Designing a Helical Minibinder Against an MBL Fold Metallo-Hydrolase

The target is an MBL fold metallo-hydrolase from Eubacteriales, and the sequence shown may be one domain of it. Enzymes with this fold typically hold metal ions in a cluster of histidines and aspartates.

Target sequence: MSIKVKRYSRGPLGENTYLLTDENTGYKAIIDPGYIGDEVRSEIGDKDNLKFVMLTHGHYDHFYSVEKYLDEYPEVQFVLPKKEIYLFSKNWTQTFGNSAVTCPEADIHVVEGDKIYLGDSVFEFIETPGHTEGGVCIKTGDIVFTGDTLFKLSVGNTSFETGDWETLLYSIKNKLYTLHDDTIIYPGHGASSTIEFEKRANPFV

The site has three neighborhoods. One is a greasy pocket around the target's Pro12, Leu13, Tyr35, Tyr60 and Phe96, with Asp61 at its side. Next comes a polar stretch with His59, His131, Asp148 and His189, beside the loop from Leu153 to Gly163. The third joins Trp165 to the tail residues Asn202 to Val205. The binder is a minibinder whose two helices, joined by a loop, both touch this surface.

Starting binder: GDDADEAIEEELEAFEERYRERYDFSEREFEFHLEFFDGDDDPAGQEFRRRFRRNYDESLERYRDRLRERYRQ

The predicted pose of the binder on its target:
């Protein structure tokens, strides 16, 4: 597996945006483009290299910059978990900070077990409800992007309307803790970890 | 033994700090996504705090039991 990961932590909640590079082709993907600036553009280089923008879930701090990348990058396709579509309806308009924010329609909607290919790399989507109803983790090789499901020594907030504590714990124990122990966790907020470390040390699950 | 008991106590002190950090972050996150979060008088804020309070004792007991099992072996 040959995916290079670069993390950018920005915005009022320290949301992690991940720029991924398939090292064999130079093709790139972005997971959860939040409050990121121009430095990601410099890293992408040739505009045809960015193939995907993918969301783990539909909260505004994770999709703040999606429209900007769709407008600027001609090859890019927007990937959204199918069960997160409700967060973009009129009744769910997120208004944090300054204004109502809309998100463009996704080109690809994913469900449990779906796969997307970035050059020679494969991304598999794992449905992990609990923080939101339709949130996913995105796995590639021995790496998993956990969004706001599992953090280093913590777990996602379940106090939003479709959040559920027992569902979140079930998702982590049965969908994430069953991955290889060496799997690296890249969360939506905070530092990276491993499945082994969280199984041993996470006080909440 | 006594070394295990001391190790467990240190972990439980860290748990309280971890729980407080999680609460603080989750409150900021909740406020960020709900512009009208108004502290004690806001029904959404009251529900947020109630959910966290309800889960605290269960989380502490689950963690204490896991620590006892870890250090018993």
């Amino acid at each position: 597996m040959s995916i290079k990961v670069k993390r950018y932590s920005r915005g009022p909640l320290g949301e992690n945006t991940y720029l991924l590079t398939d090292e064999n082709t130079g093709y790139k993907a972005i997971i959860d483009p939040g409050y990121i600036g121009d430095e990601v553009r410099s890293e992408i280089g040739d505009k045809d290299n960015l193939k995907f923008v993918m969301l783990t879930h539909g909260h505004y701090d994770h999709f703040y910059s999606v429209e900007k990348y769709l407008d600027e990058y001609p090859e890019v396709q927007f990937v959204l978990p199918k069960k997160e579509i409700y967060l973009f309806s009129k009744n769910w308009t997120q208004t944090f900070g300054n204004s109502a924010v809309t998100c463009p329609e996704a080109d690809i909607h994913v469900v449990e077990g779906d796969k997307i290919y970035l050059g020679d790399s494969v991304f598999e989507f794992i449905e992990t409800p609990g923080h939101t109803e339709g949130g996913v983790c995105i796995k590639t090789g021995d790496i998993v992007f956990t969004g706001d499901t599992l953090f280093k020594l913590s777990v996602g907030n379940t106090s939003f309307e479709t959040g559920d504590w027992e569902t979140l714990l079930y998702s982590i124990k049965n969908k994430l803790y069953t991955l290889h122990d060496d799997t690296i966790i890249y969360p939506g907020h905070g530092a990276s970890s491993t499945i082994e470390f969280e199984k041993r040390a996470n006080p909440f699950v | 033994g006594d070394d295990a008991d001391e190790a467990i106590e240190e972990e439980l002190e860290a748990f309280e700090e971890r729980y407080r950090e999680r609460y603080d972050f989750s409150e900021r996150e909740f406020e960020f996504h709900l512009e009208f979060f108004d502290g004690d008088d806001d029904p959404a804020g009251q529900e947020f705090r109630r959910r966290f309070r309800r889960n605290y004792d269960e989380s502490l007991e689950r963690y204490r039991d896991r620590l006892r099992e870890r250090y018993r072996q």

No assay was run: the structures and the outcomes are all computed, and every effect on binding is a model's prediction, not a measurement. Every substitution below is in the binder, and each round is compared with the current lead.

Round 1. The substitutions are arginine in place of Glu29 and methionine in place of Phe52. The pair is strongly disfavored by the calculation, so the starting design remains the current lead. In that lead, Glu29 on the first helix packs on the target's Leu13 and Phe160 and hydrogen-bonds to its His131 and Asn157, despite sitting near the like-charged Asp148. Phe52, on the second helix, has only slight contact with the target. The model gives no trustworthy placement for the variant, so its new contacts can't be read. Losing glutamate's negative charge beside His131 is a likely cost, though the two changes aren't separated.

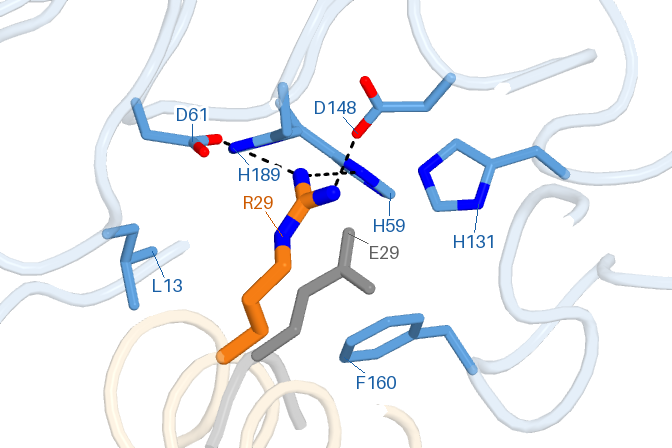
Arginine in place of Glu29, with the old side chain in gray, the new one in orange and target residues including Leu13, His131, Asp148 and Phe160 in blue. Throughout, dashed lines are the polar contacts of just the one model drawn; a bond that most other predictions lack is treated as absent in the text.

Round 2. Here methionine replaces His33, leucine replaces Phe48 and phenylalanine replaces Arg51. The predicted effect is negative, and large; the lead stands. Before the change, His33 packs on the target's His59, Tyr60 and Phe160 and hydrogen-bonds to Asp61. Phe48 rests on Ser159, and the Arg51 side chain bonds to the backbone of Thr158. Once more the variant has no reliable pose. Two of the three newcomers can't replace the polar contacts they displace, which may be why the set fails, but no single change can be blamed.

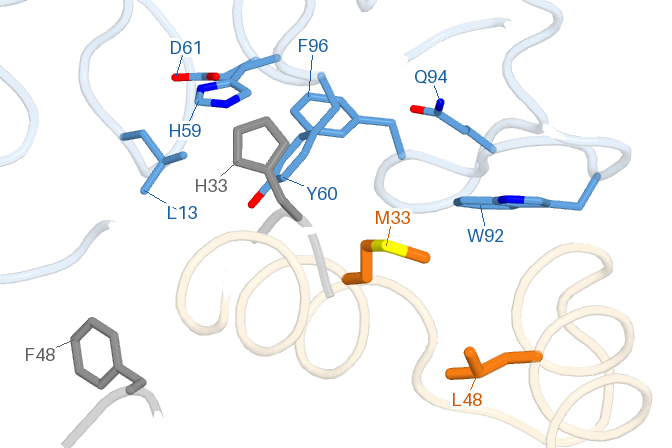
Methionine in place of His33 and leucine in place of Phe48, near the target's Tyr60, Asp61 and Phe96.

Round 3. Isoleucine goes in place of Arg18, tyrosine in place of Arg22 and asparagine in place of Ser26. Predicted affinity hardly moves, and the lead is kept. Ile18 trades the target's Leu153 for Phe204 while holding Pro203. Tyr22 keeps Phe204 but gives up Arg22's hydrogen bonds to the backbone of Val155 and Gly156. Asn26 still packs on Asn157, without the bond that Ser26's backbone made there. Perhaps the added nonpolar contact offsets the lost polar ones.

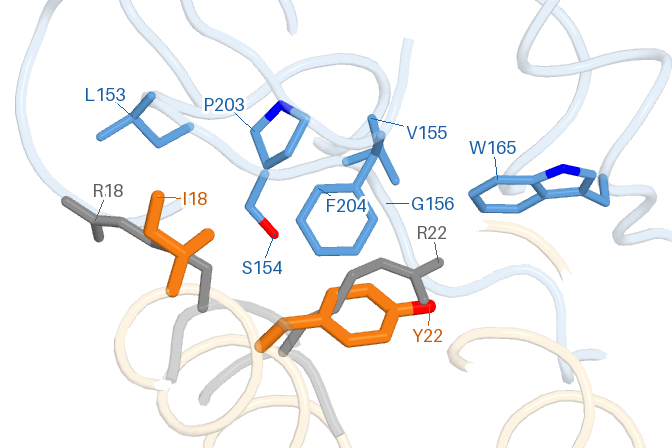
Tyrosine in place of Arg22 and isoleucine in place of Arg18, near the target's Val155, Trp165, Pro203 and Phe204.

Round 4. The trio is tryptophan in place of Tyr19, tyrosine in place of Glu35 and asparagine in place of Phe52. It ranks level with the current lead, which is not replaced. Trp19 keeps Tyr19's contact with the target's Phe204 and adds Trp165, as a larger aromatic side chain plausibly can. Tyr35 finds no lasting partner, and Asn52 only grazes Ser159. Elsewhere, the binder's Asn55 gains a hydrogen bond to Thr158, while Ser26 loses its backbone bond to Asn157.

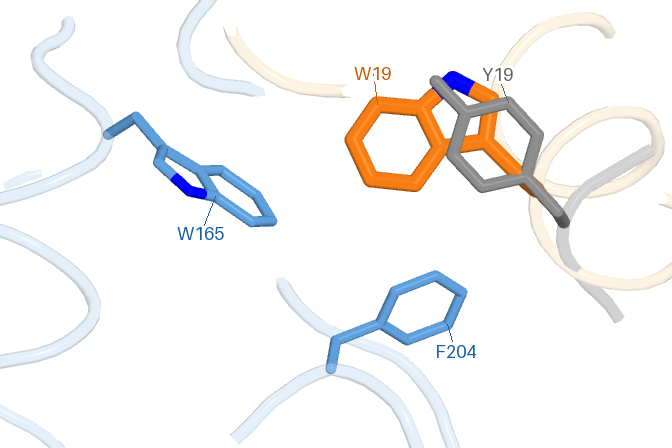
Tryptophan in place of Tyr19, near the target's Trp165 and Phe204.

Round 5. This round combines isoleucine in place of Arg18, glutamate in place of Phe32 and aspartate in place of Leu34. The calculation predicts a severe loss, and the lead is unchanged. Phe32 fills the greasy pocket, packing on the target's Pro12, Leu13, Tyr35, Tyr60, Asp61 and Phe96; Leu34 lies lightly against Phe96. No dependable pose emerges for the variant. A negative charge is probably unwelcome in a largely nonpolar pocket beside Asp61, although the round doesn't isolate Glu32.

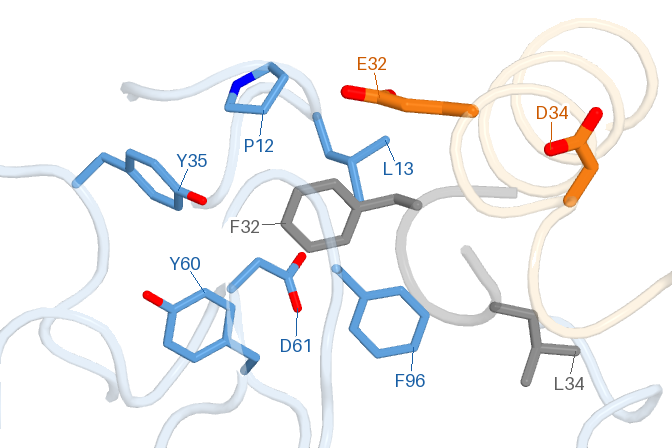
Glutamate in place of Phe32 and aspartate in place of Leu34, laid onto the earlier design's pose, near the target's Pro12, Leu13, Tyr60 and Phe96.

Round 6. Tyrosine takes the place of Arg18, and phenylalanine the place of Glu29. The variant ranks far lower than the lead, which carries on. Arg18 had packed on the target's Leu153 and Pro203, and Glu29 had combined packing on Leu13 and Phe160 with hydrogen bonds to His131 and Asn157. The new arrangement is too uncertain to interpret. Phenylalanine can't make those hydrogen bonds, a plausible part of the loss, but Tyr18 arrived at the same time.

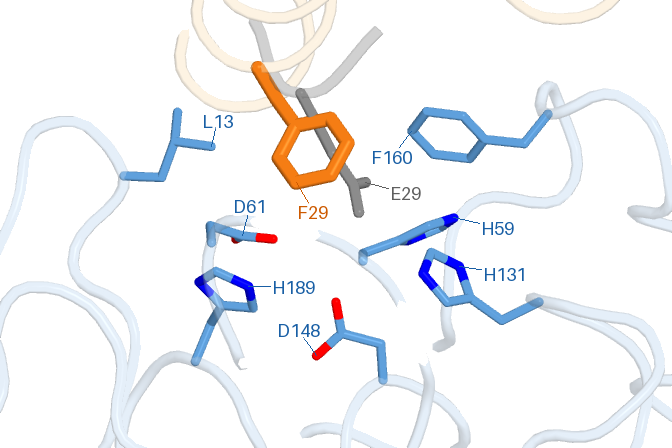
Phenylalanine in place of Glu29, near the target's Leu13, His131, Asp148 and Phe160.

Round 7. Two substitutions sit near the target's tail: phenylalanine in place of Tyr63 and lysine in place of Arg66. The calculation sees no real difference, so the lead remains. Phe63 packs on the target's Pro203 just as Tyr63 does. Lys66 keeps a side-chain hydrogen bond to the backbone of Asn202 but loses the one to Val205. Keeping the aromatic ring and the positive charge may be enough here.

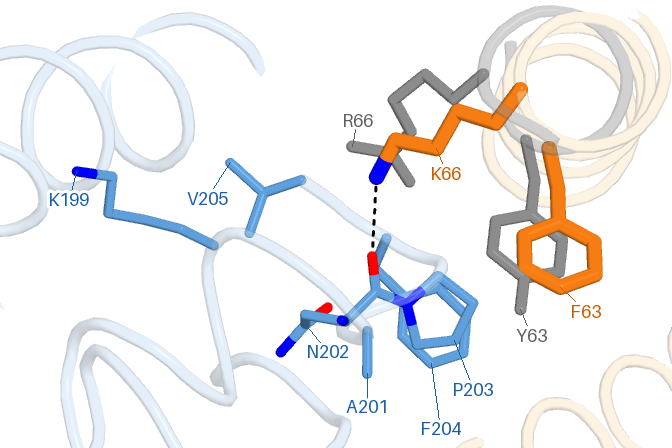
Lysine in place of Arg66 and phenylalanine in place of Tyr63, near the target's Asn202, Pro203 and Val205.

Round 8. Histidine replaces Phe25 and phenylalanine replaces Arg66. Predicted affinity falls steeply, leaving the lead in place. Phe25 packs on the target's Leu13 and His189, while Arg66 reaches the backbone of Asn202 and Val205. The variant's pose can't be trusted, so the new contacts are unknown. Phe66 can't make Arg66's hydrogen bonds, and His25 is more polar than the ring it replaces; either could contribute.

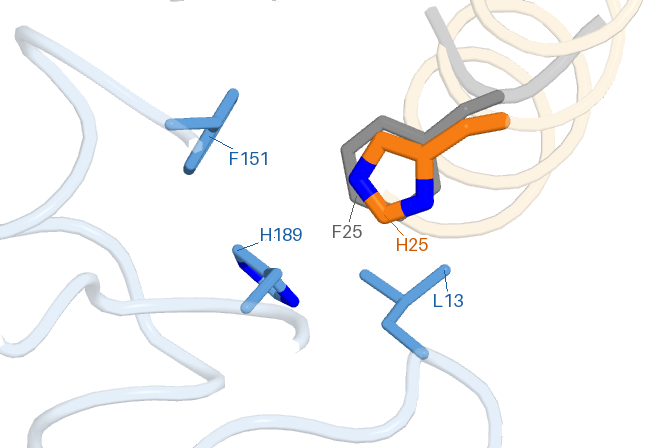
Histidine in place of Phe25, near the target's Leu13, Phe151 and His189.

Round 9. A single substitution, asparagine in place of Tyr63, is disfavored by the calculation, and the lead holds. Tyr63 packs on the target's Pro203; Asn63 touches Trp165 instead. Around it, the binder's Arg22 loses Trp165, Ser26 loses its backbone bond to Asn157, and Phe48 moves from Ser159 to Phe160. A small polar side chain is probably a poor stand-in for an aromatic ring against proline, which also fits phenylalanine's harmless showing in round 7.

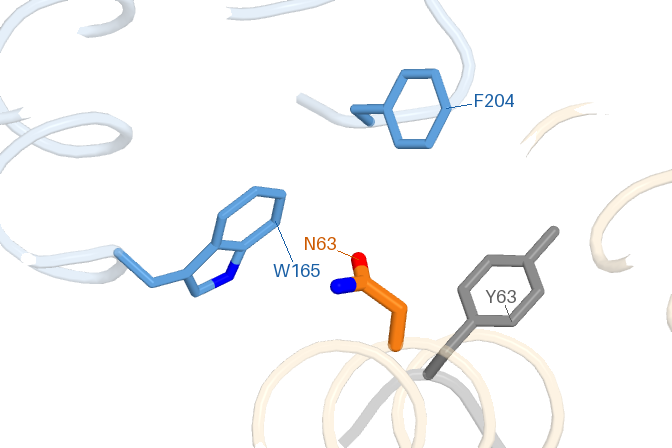
Asparagine in place of Tyr63, with the old binder laid onto the new pose, near the target's Trp165 and Phe204.

Round 10. Tyrosine in place of Arg22 returns, now with leucine in place of Phe37. The pair is favored by the calculation and becomes the current lead. Arg22 had packed on the target's Val155, Trp165 and Phe204. Tyr22 keeps all three, adds Gly156 and Asn157, and still bonds through its side chain to the backbone of Gly156. Position 37, in the loop, has no steady contact before or after. An aromatic ring that can also hydrogen-bond seems suited to this mixed surface, but round 3 showed no gain with Tyr22 in other company, so its share is unsettled.

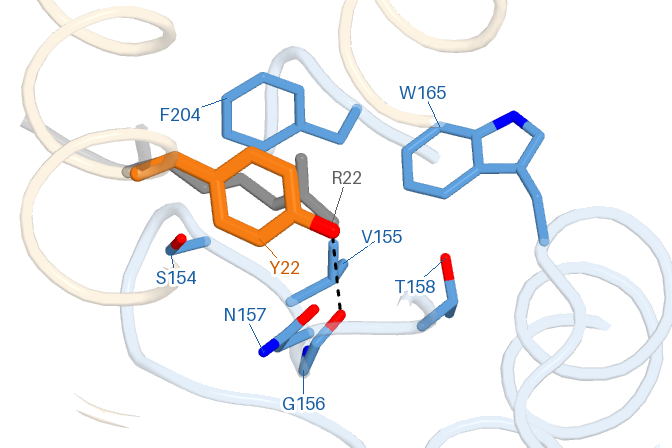
Tyrosine in place of Arg22, near the target's Val155, Gly156, Trp165 and Phe204.

Round 11. Glutamate in place of Gly39, in the loop, leaves the prediction essentially unchanged, and the round 10 design stays in front. Neither residue has a steady partner on the target. The one recorded difference is elsewhere: the binder's Phe25 no longer packs on Leu13. A position this far from the target would be expected to matter little.

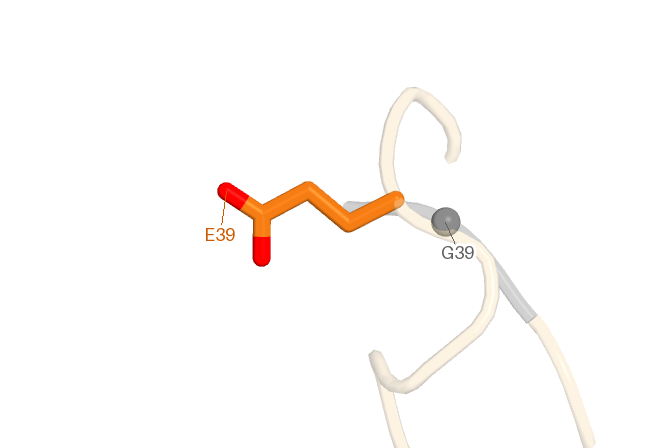
Glutamate in place of Gly39, with no target residue close enough to be drawn.

Round 12. Lysine in place of Phe15 ranks lower than the current lead and is not adopted. Phe15 packs on the target's Pro203 and Phe204, whereas Lys15 makes only faint contact with Pro203. The binder also loses Tyr22's packing on Trp165, Ser26's backbone bond to Asn157 and Glu29's bond to His131. A charged side chain likely gives this nonpolar patch less than an aromatic one does.

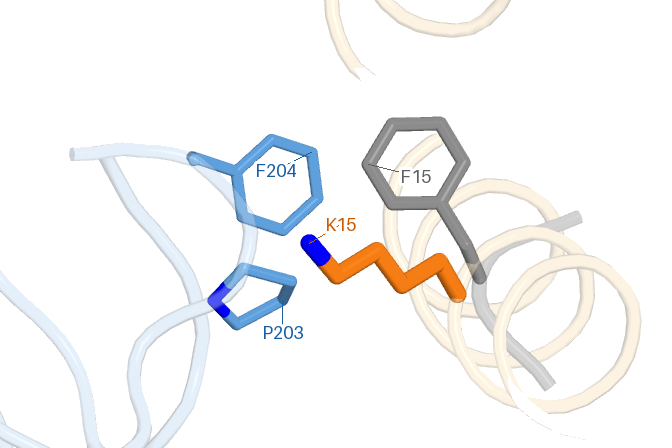
Lysine in place of Phe15, near the target's Pro203 and Phe204.

Round 13. Isoleucine in place of Tyr22 joins tyrosine in place of Phe32. The result is a predicted loss, and the lead is retained. Ile22 holds the target's Phe204 and meets Ser154, but drops Val155, Gly156, Asn157 and Trp165. Tyr32 still packs on Pro12 and Leu13 and gains a hydrogen bond to Tyr35, yet loses Phe96. The whole binder shifts, and Ser26 gives up Asn157. Isoleucine's smaller, nonpolar side chain may explain the thinner contact at position 22; the part played by Tyr32 is unclear.

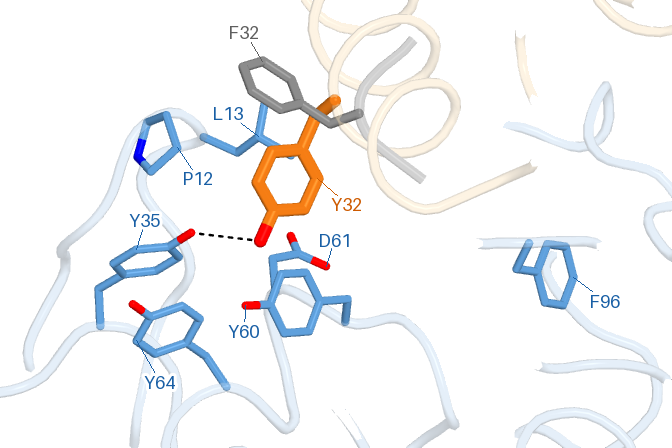
Tyrosine in place of Phe32, near the target's Pro12, Leu13, Tyr35, Tyr60 and Phe96.

Round 14. Three residues in the first helix change: glutamine in place of Tyr22, valine in place of Phe32 and valine in place of His33. The calculation strongly disfavors them, and the lead stays put. At stake are Tyr22's broad packing, Phe32's place against the target's Pro12, Leu13 and Phe96, and His33's hydrogen bond to Asp61. The model can't settle on a pose for the variant. Valine is smaller than phenylalanine and lacks histidine's polar ring, so both valines may leave contacts unmade, though the effects can't be divided.

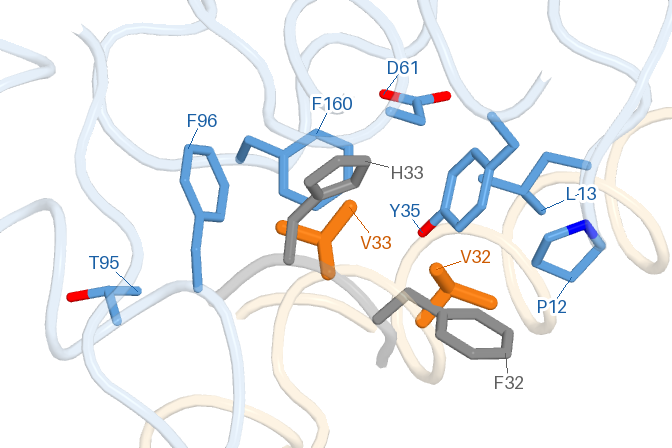
Valine in place of His33 and of Phe32, near the target's Pro12, Leu13, Asp61 and Phe96.

Round 15. Glutamine in place of Phe52, tried alone, brings a predicted gain and supplies the new current lead. Phe52 had packed on the target's Asn157; Gln52 instead hydrogen-bonds to Ser159. The binder's Arg51 also gains a bond to the backbone of Gly163, while Phe15 lets go of Phe204 and Phe25 of Leu13. A polar side chain seems to suit this polar spot. The shorter asparagine of round 4 scarcely met Ser159 and came with no gain.

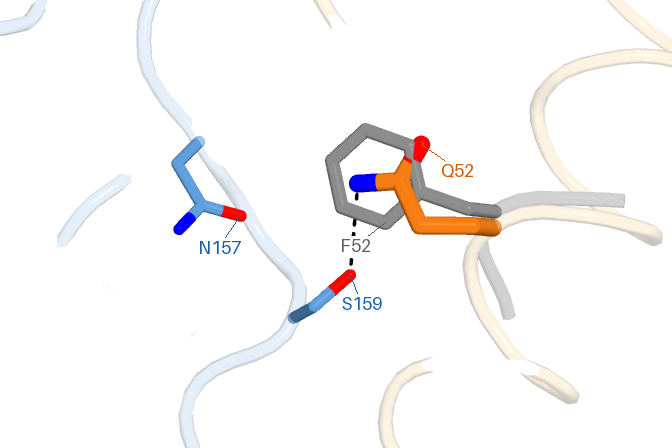
Glutamine in place of Phe52, near the target's Asn157 and Ser159.

Round 16. The set is asparagine in place of Ser26, methionine in place of Phe36 and valine in place of Asn55. It ranks higher than the round 15 design and takes over as the current lead. Val55 gives up Asn55's hydrogen bond to the target's Thr158, keeps Trp165 and adds Phe204. Asn26 repeats Ser26's contacts, and Met36 has no steady one. Phe15 and Phe25 recover Phe204 and Leu13, though Tyr22 loses Trp165 and its bond to Gly156. A nonpolar side chain plausibly suits a spot beside two aromatic residues, but credit belongs to the set.

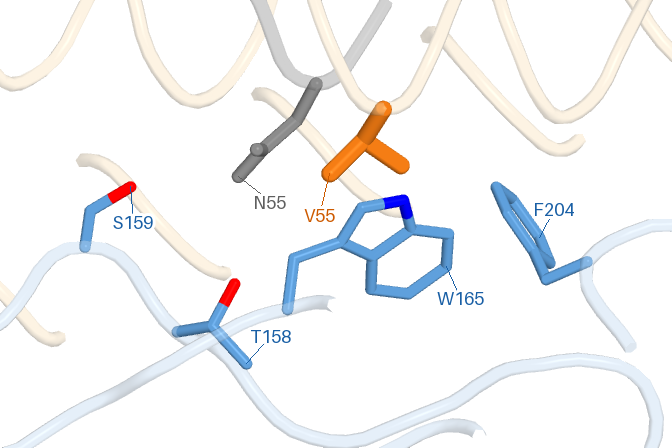
Valine in place of Asn55, near the target's Thr158, Trp165 and Phe204.

Round 17. Isoleucine in place of Glu29, glutamate in place of Leu34 and aspartate in place of Glu58 go in together. The predicted effect is negative, and the round 16 design keeps its position. Ile29 still packs on the target's Leu13 and Phe160 but has no hydrogen bonds to His131 and Asn157. Glu34 merely brushes Phe160, where Leu34 had packed. Asp58 preserves the hydrogen bond to Trp165. The missing polar contacts at position 29 are a likely factor, with Glu34 possibly adding to the cost.

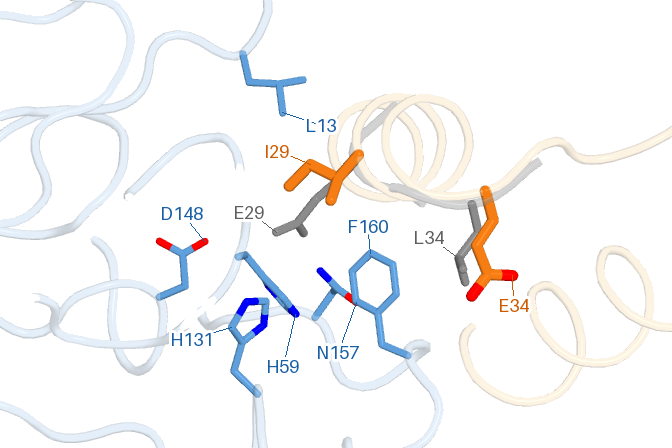
Isoleucine in place of Glu29 and glutamate in place of Leu34, near the target's Leu13, His131, Asn157 and Phe160.

Round 18. Phenylalanine in place of Tyr19 makes no meaningful difference to the prediction, and the current lead is kept. Tyr19 has only light contact with the target's Phe204; Phe19 packs on it more fully, and the binder's His33 gains Phe96. The tyrosine hydroxyl appears dispensable here, but the contacts don't show why the added packing brings no gain.

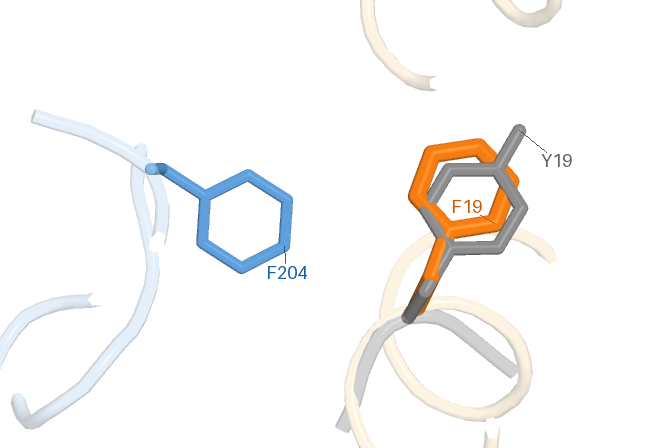
Phenylalanine in place of Tyr19, near the target's Phe204.

The best design overall is the one from round 16, which the calculation ranks far above the starting binder, with a confidently modelled interface.

Final binder: GDDADEAIEEELEAFEERYREYYDFNEREFEFHLEMLDGDDDPAGQEFRRRQRRVYDESLERYRDRLRERYRQ

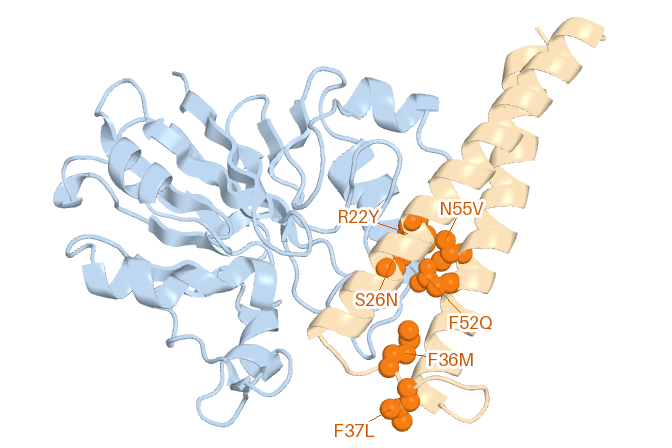
The whole final complex, with the target in pale blue, the binder in pale orange and the side chains that differ from the start as orange spheres.

What does this target want from a binder? In the greasy pocket, the predictions favor phenylalanine at binder position 32; glutamate, valine and tyrosine all appear in losing sets, though never alone. Beside it, His33 and Glu29 pair packing with hydrogen bonds, His33 to the target's Asp61 and Glu29 to His131 and Asn157. Every set that replaces either one loses, so keeping both is the cautious choice.

Along the target's Pro203 and Phe204, aromatic side chains carry much of the contact. Phe15 outranks lysine and Tyr63 outranks asparagine, each in a clean comparison, while phenylalanine at 63 seems tolerated. Position 19 accepts different aromatic residues without a clear change. At position 66 a positive charge looks useful: lysine is tolerated alongside Phe63, whereas phenylalanine appears in a set that fails badly.

Near the target's loop, glutamine at position 52 is the clearest single gain, reaching Ser159 with a polar side chain. Tyrosine at 22 and valine at 55 belong to favored sets, so their individual worth remains open. What the predictions advise against is charge in the nonpolar patches, and loss of polar side chains at positions 29 and 33, where the target offers hydrogen-bonding partners. Loop position 39, clear of the surface, offers little to gain.